Variants of a minibinder designed against GreB

The target was the transcription elongation factor GreB from Desulfallaceae: MQERVELTKQTYENLIAGLVQVEEVKEDLLKDFFPDEIKERNKMMQTIENYISCVSQLAQNIKISETADNKLPMVLIGSEVDLEDLDYNETTKLRIMLPGEDMDIDDASCLSPIGTSLLLKKVGEEIAVQTPGGVCRYRVNAISLPYY

The starting binder was a 72-residue miniprotein: MLSLREKIKLIGEEVFKEIFGFPVTPGIEEIFLEIVDEVLEEVKREGITDEDEIIELLTRRFLYEMNKRKRR

A model of the two together, with the target as the first chain:
């Protein structure tokens, strides 16, 4: 047992609200994103269900403290992730989110290859992402969760 | 009959969605079309005819733009 996760009450409530949102929208979201690709839809549903299970388990072990630093041990939907591009030795910051109307080019859907690959990753972990133009490799350097 | 630019634009729309997991939005359209035009000029200059090479060029330019946005 390394470090116990400590969050303020507000950050904990925001985490729970986000988890509830994912649970509420997952079926409609995946039908919209994979309307005719039933096998891919089901595979992504398994990924989302695993995400929900892991985050729910994390939430059960959170200590609520008014002096908490609100650090999270893994990438969640809503996180900003500092990435090192291992092919070009550059850094970038990418926001992982549910698909929406106000997304920009520095956002990634949690349903995209890069977004899906980042979910639940810890600082120091590396990912290889299949893109149409080839494999891209990244390392997670930092994880932040904006306050709401 | 689709022009070369329109073919590259259609390919780019699919590539963008596959990389980022959402379609090109109105807020992105200007930079998206600039990238399409840059790829078009490179395709003409280098005599590129292979669709896979066009996909690779588009992918690299989209990722470069993503990286540039976070260099603040």
């Amino acid at each position: 047992m390394q470090e116990r996760v400590e969050l303020t009450k507000q950050t904990y409530e925001n985490l729970i609200a986000g988890l509830v949102q994912v649970e509420e929208v997952k079926e409609d979201l995946l039908k919209d994103f994979f309307p005719d690709e039933i096998k891919e839809r089901n595979k992504m549903m398994q990924t989302i269900e695993n995400y929900i299970s892991c985050v729910s388990q994390l939430a059960q072990n959170i200590k609520i403290s008014e002096t908490a630093d609100n650090k999270l041990p893994m990438v969640l939907i809503g996180s900003e992730v500092d990435l090192e591009d291992l092919d070009y030795n550059e850094t970038t910051k990418l926001r992982i989110m549910l698909p929406g109307e106000d997304m920009d080019i520095d956002d990634a859907s949690c349903l995209s290859p890069i977004g899906t690959s980042l979910l639940l990753k810890k600082v120091g972990e590396e990912i290889a992402v299949q893109t149409p133009g080839g494999v891209c490799r990244y390392r997670v350097n930092a994880i932040s969760l904006p306050y709401y | 009959m689709l022009s070369l630019r329109e073919k590259i634009k259609l390919i780019g729309e699919e590539v963008f969605k596959e990389i980022f997991g959402f379609p090109v939005t109105p807020g992105i359209e200007e930079i998206f079309l600039e990238i399409v035009d840059e790829v078009l000029e490179e395709v003409k200059r280098e005599g590129i005819t292979d669709e896979d090479e066009i996909i690779e060029l588009l992918t690299r330019r989209f990722l470069y733009e993503m990286n540039k946005r976070k260099r603040r």

None of these binders was made or tested, and every structure and binding effect described here is a computed prediction.

1. The binder was changed by N67Q, in its third helix, where Asn67 had packed against the target's Thr92. What followed for predicted binding was no net effect. Gln67 kept that contact and, being a methylene longer, reached a hydrogen bond with the target's Asp85. An exposed bond like this may gain little over bonding to water. The starting design remained the running best.

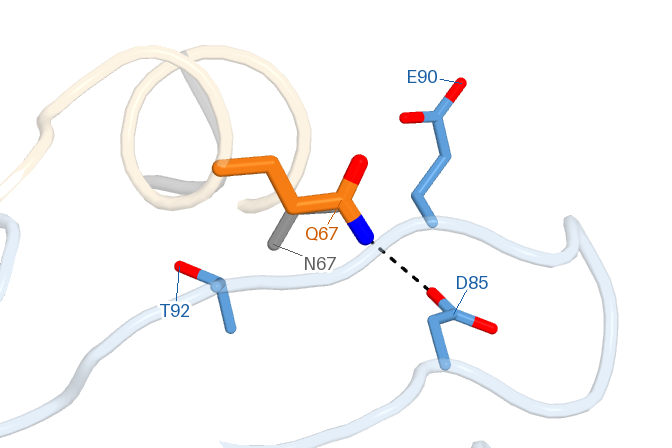
N67Q near the target's Asp85, Glu90 and Thr92, with the old side chain gray, the new one orange and target residues blue. Each close-up shows one of several predicted models, with close polar atoms joined by dashes; some don't hold up in repeat predictions, and the text doesn't count them.

2. L63A shortened a side chain in the third helix that had only grazed the target's Cys136 and Tyr138. This variant was predicted to bind worse and was dropped. It could not be placed reliably on the target. Such light contacts hardly explain the loss, though leucine may have supplied nonpolar bulk that seated the helix or supported the binder's fold.

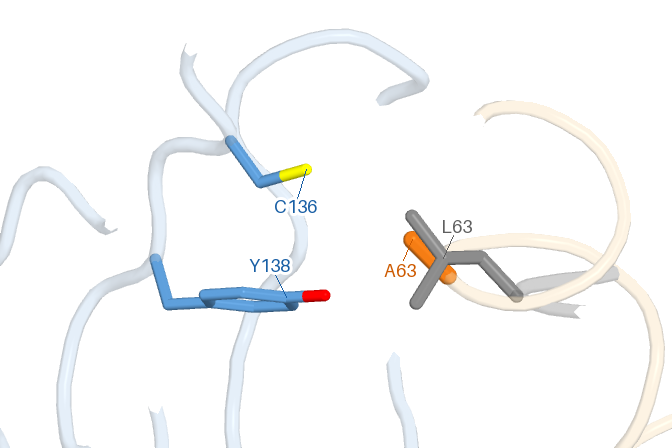
L63A beside the target's Cys136 and Tyr138.

3. K17R exchanged one positive side chain for another in the first helix, where Lys17 had no lasting contact with the target. The computed verdict was an equivalent binder, and the running best stood. Arg17 just brushed the target's Phe33, apparently too lightly to matter.

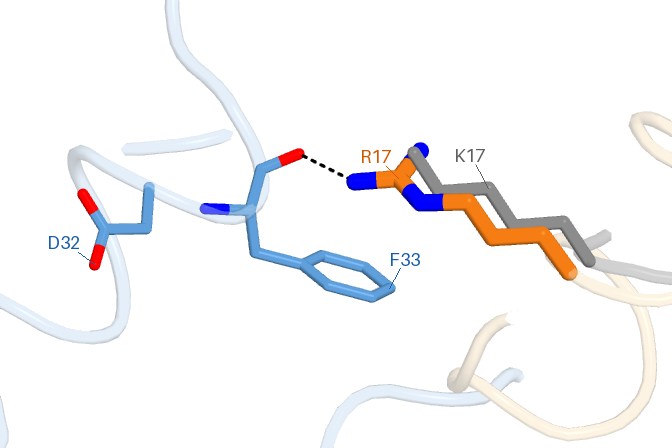
K17R with the target's Asp32 and Phe33.

4. The binder was changed by F20Y, I55T and L63F together. Phe20, in the first helix, had packed on the target's Ile105 and made a backbone-to-backbone hydrogen bond with its Ser109. In the third helix, Ile55 had rested on the target's Pro132, and Leu63 had grazed its Cys136 and Tyr138. Predicted binding was impaired, and the set was discarded. No dependable pose emerged. A hydroxyl in a nonpolar spot or an ill-fitting ring at 63 could have been responsible, but this variant could not separate the changes.

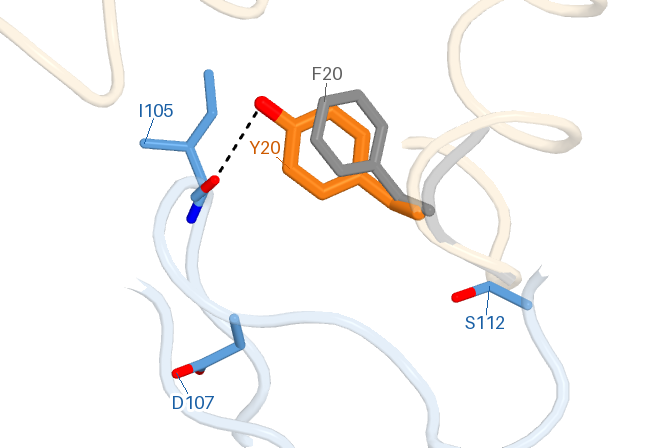
F20Y among the target's Ile105, Asp107 and Ser112.

5. F62I, L63F and E65S all fell in the third helix. Phe62 had lightly touched the target's Ile105, Glu65 had packed against it, and Leu63 lay at the edge of the target's Cys136 and Tyr138. The variant was expected to bind less well and was not kept. Its position on the target was uncertain. L63F had now appeared in two weaker variants, which made it a suspect, although isoleucine and serine might also have destabilized the helix.

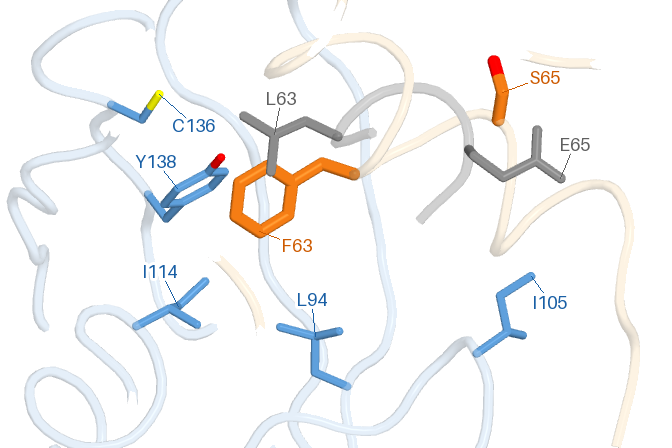
L63F and E65S with the target's Leu94, Ile105, Ile114, Cys136 and Tyr138.

6. This variant combined L40A, L57I and N67Q. Leu40 in the second helix and Leu57 in the third made no steady contact with the target, while Asn67 lay against its Thr92. The modelled verdict was a comparable binder, so nothing was carried forward. Ala40 and Ile57 stayed clear of the target, and Gln67 again packed on Thr92 and bonded to Asp85. The binder's Thr25 also gained a hydrogen bond to the backbone of the target's Met103. Added hydrogen bonds had again brought no net benefit.

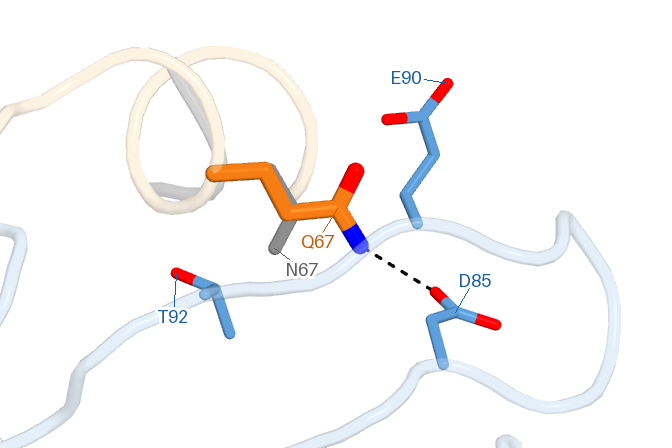
N67Q with the target's Asp85, Glu90 and Thr92.

7. The binder was changed by I55T alone, where Ile55 had packed on the target's Pro132. Predicted binding was essentially unaffected, and the running best stayed. Thr55 still packed on the proline, probably because threonine retains a branched shape and a methyl group. This pointed to F20Y, L63F or the combination as the trouble in variant 4.

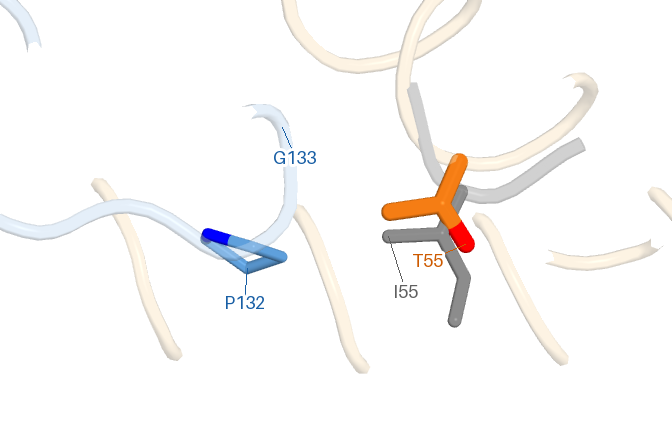
I55T next to the target's Pro132 and Gly133.

8. F22L, E65V and K70F came together. Phe22, in the loop after the first helix, had packed on the target's Met103 and Asp107, and Glu65 on its Ile105. Lys70, in the binder's tail, had lain against the target's Thr92, Lys93 and Asp106, forming a salt bridge with the aspartate. This variant was predicted to hold the target less well and was set aside. It found no convincing pose. Phenylalanine at 70 could not replace the charge pair, and leucine at 22 lacked the flat ring, so either might have contributed, as might the valine.

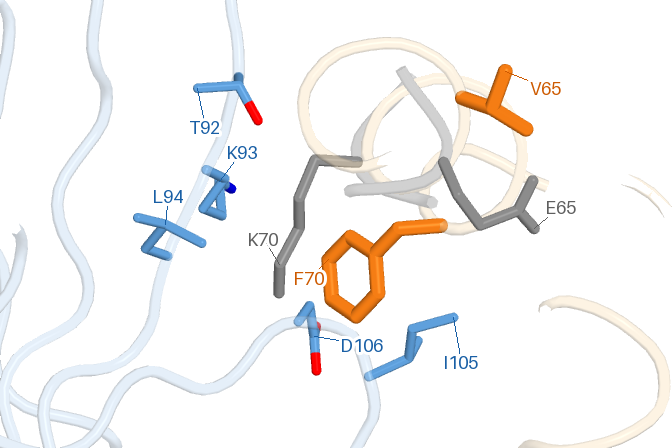
K70F and E65V with the target's Thr92, Lys93, Leu94, Ile105 and Asp106.

9. I19S, F22M and R69N altered three contacting residues. Ile19, in the first helix, had packed on the target's Pro132, and Phe22 on its Met103 and Asp107. Arg69, in the third helix, had paired with the target's Asp104 and leaned on its Ile105 and Asp106. The computed verdict was an impaired binder, which was not retained. The model gave no trustworthy arrangement of the complex. Nonpolar bulk, an aromatic ring and a positive charge had all gone at once, so no single loss could be blamed.

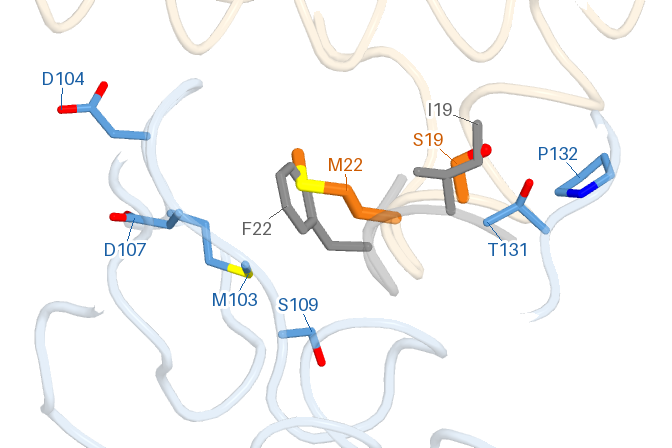
F22M and I19S near the target's Met103, Asp104, Asp107, Ser109, Thr131 and Pro132.

10. The binder was changed by G21D, in the loop after the first helix, where Gly21 had skimmed the target's Phe33, Ser109 and Ser112. Predicted binding weakened, and glycine stayed. The variant had no well-defined pose. Glycine permits tight turns and close approaches, so aspartate may have strained the loop or crowded the target, directly beside the backbone hydrogen bond made by the binder's Phe20.

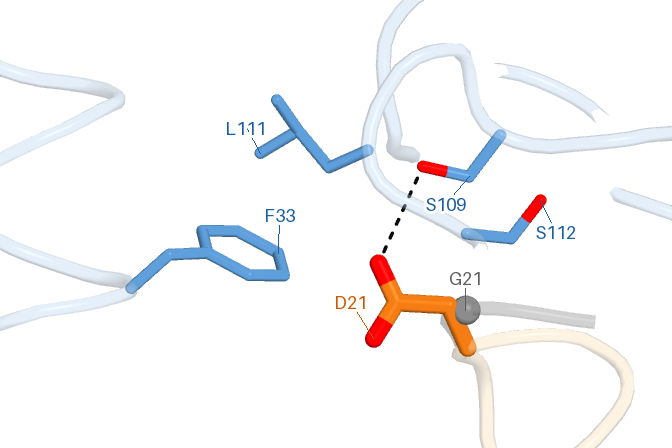
G21D with the target's Phe33, Ser109, Leu111 and Ser112.

11. F22V, I28L and L63H were made together. Phe22 had covered the target's Met103 and Asp107, Ile28 in the second helix had packed on its Asp104, and Leu63 had brushed its Cys136 and Tyr138. The variant was expected to bind worse and was discarded. Its placement was unreliable. Positions 22 and 63 had both figured in earlier losses, and a small valine or a polar histidine might have packed poorly there, but neither was isolated here.

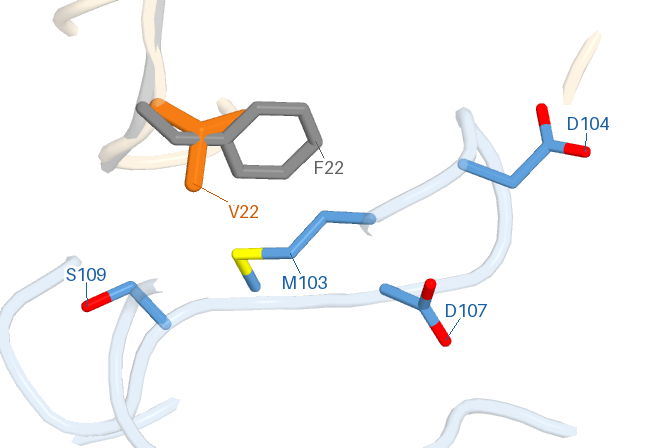
F22V, with the variant laid onto the earlier design's pose, beside the target's Met103, Asp104, Asp107 and Ser109.

12. F22I was the only change, replacing the ring that had lain on the target's Met103 and Asp107. The predicted verdict was a poorer binder, and Phe22 was retained. Again no pose could be trusted. Isoleucine is also hydrophobic, so the site probably needed the reach and flat face of phenylalanine. That reading fitted the weaker variants carrying leucine, methionine or valine here, though those had other changes too.

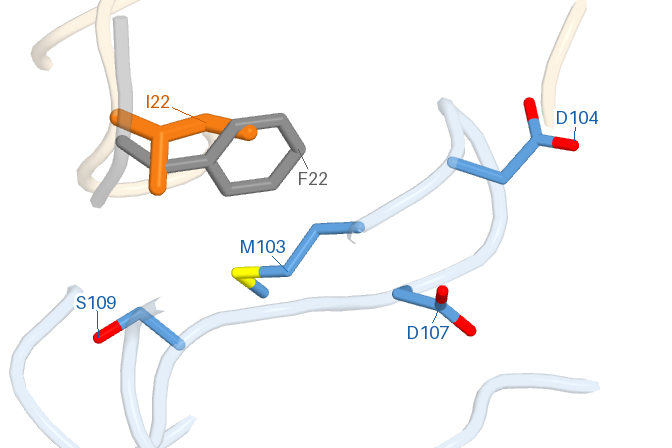
F22I beside the target's Met103, Asp104, Asp107 and Ser109.

13. The binder was changed by G27K, in the second helix, where Gly27 had made no steady contact with the target. Predicted binding was enhanced, and this variant became the running best. Lys27 formed a salt bridge with the target's Asp102 and packed on its Asp104, while the binder's Thr25 bonded to the backbone of Met103. That bond had accompanied no gain in variant 6, so the likelier reason was a long, positive side chain meeting an acidic loop. Replacing glycine may also have steadied the helix.

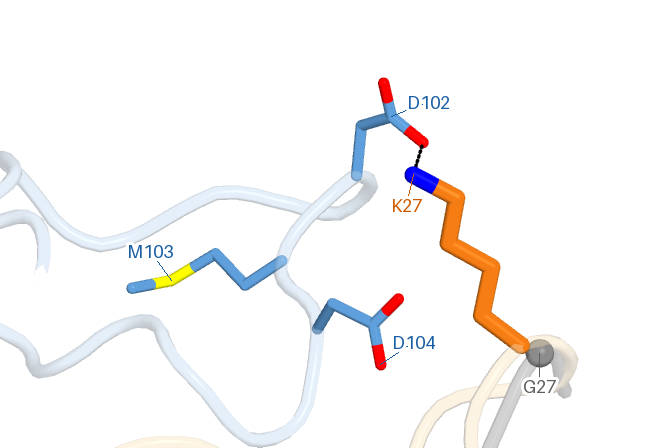
G27K with the target's Asp102, Met103 and Asp104.

14. K17F, E18Q and E65D were added to the G27K design. Lys17 had been without a regular partner, Glu18 beside it had packed on the target's Pro132, and Glu65 on its Ile105. This variant was predicted to bind far better and became the running best, with all three changes. Phe17 packed on the target's Phe33, Gln18 stayed on Pro132, and the shorter Asp65 lost steady contact.

The rest of the interface shifted too. The binder's Phe16 and Phe20 left Ile105, Ile31 moved onto it, and Phe20 gained the target's Ala108. Lys27 picked up a salt bridge with Asp104, and Thr25 lost its bond to Met103. The aromatic pairing was an attractive explanation, since arginine at 17 had only brushed Phe33 to no effect. Removing a negative charge at 18 may also have helped, however, and none of the changes was tried alone.

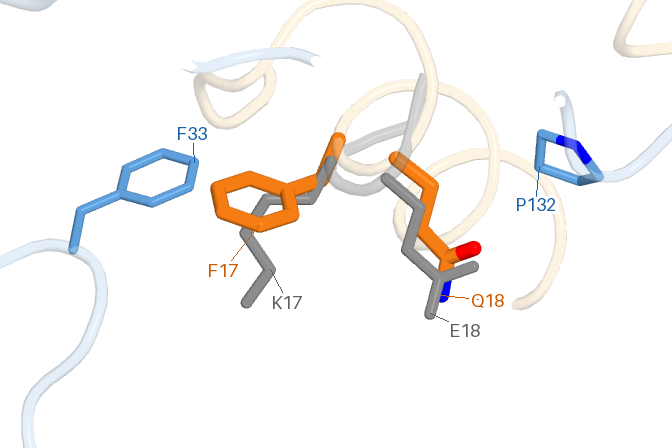
E18Q and K17F with the target's Phe33 and Pro132.

15. Y64T replaced a tyrosine in the third helix. In the running best, Tyr64 had hydrogen-bonded to the target's Asp85 and Tyr138 and packed on both, as well as on Glu90 and Thr92. The computed verdict was a weaker binder, and tyrosine stayed. Thr64 made only glancing contact with Asp85 and Glu90. The binder's Leu63 gained packing on the target's Cys136 but lost its backbone hydrogen bond to Thr92. Threonine has a hydroxyl too, but presumably lacked the ring needed to cover these strands and carry that group to its partners.

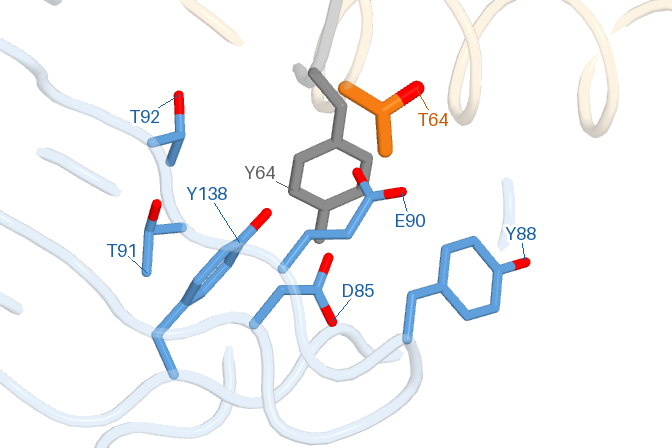
Y64T with the target's Asp85, Tyr88, Glu90, Thr91, Thr92 and Tyr138.

16. The binder was changed by L57I, at a third-helix position with no steady target contact. There was no net effect on predicted binding, and the change was not kept. Ile57 likewise stayed off the target. Elsewhere, the binder's Lys27 bonded to the backbone of the target's Asp102, and Lys70 packed on its Asp104, probably minor adjustments of flexible side chains.

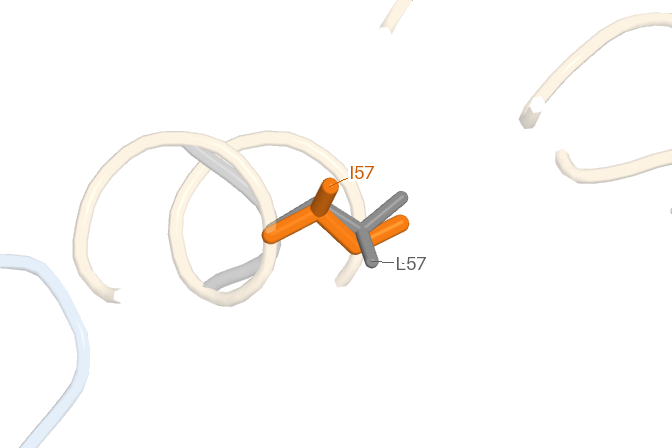
L57I, with no target residue close enough to be drawn.

17. E56Q removed a negative charge from the third helix, where Glu56 had just reached the target's Tyr88 and Gly133. The variant was expected to bind about as well, leaving the running best in place. Gln56 packed on Gly133, but neither that contact nor the lost charge seemed to count for much.

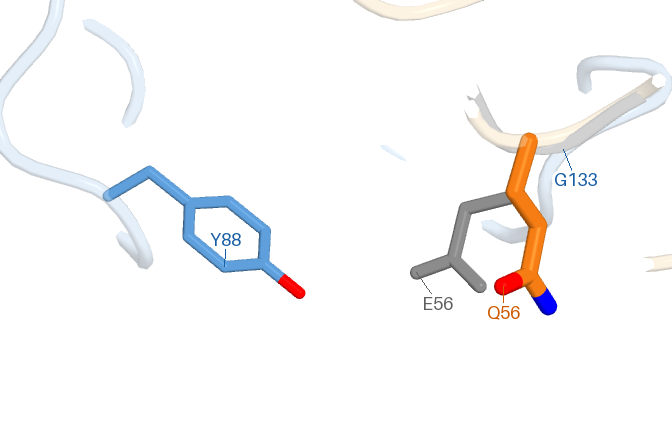
E56Q near the target's Tyr88 and Gly133.

The best design overall was variant 14, carrying K17F, E18Q, G27K and E65D. It had a confidently modelled interface and was predicted to bind far better than the starting design.

Its sequence was: MLSLREKIKLIGEEVFFQIFGFPVTPKIEEIFLEIVDEVLEEVKREGITDEDEIIELLTRRFLYDMNKRKRR

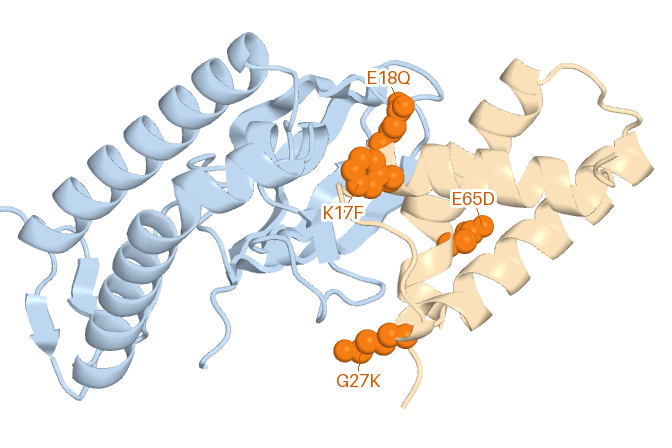
The whole final complex, with the target pale blue, the binder pale orange and the side chains that differ from the start as orange spheres.

For this target, the predictions favored aromatic side chains at well-matched sites and positive charge facing the acidic loop. Single changes gave the firmest support to the binder's Phe22 on the target's Met103 and Asp107, Tyr64 across the strands bearing Asp85, Thr92 and Tyr138, and Lys27 beside Asp102 and Asp104. They also favored glycine over aspartate at 21 and leucine over alanine at 63. Phe17 against the target's Phe33 was favored only as part of a set with Gln18 and Asp65.

Other positions carried the modelled interface without being tested alone. The binder's Val15, Gln18 and Ile19 gathered around the target's Pro132, and Thr59 bonded to the backbone of Gly133. Nonpolar Ile28, Ile31 and Met66 covered the target's Ile105. The binder's Phe20 packed on Leu94 and Ala108 while pairing backbones with Ser109, and Lys70 supplied a positive partner for Asp106.

The predictions argued against aliphatic replacements for Phe22, a short side chain at 64, and aspartate at 21. Every variant that replaced Leu63 also fared worse. The conservative changes tried at binder positions 55, 56, 57 and 67 were tolerated but offered no predicted advantage, even when they added a contact.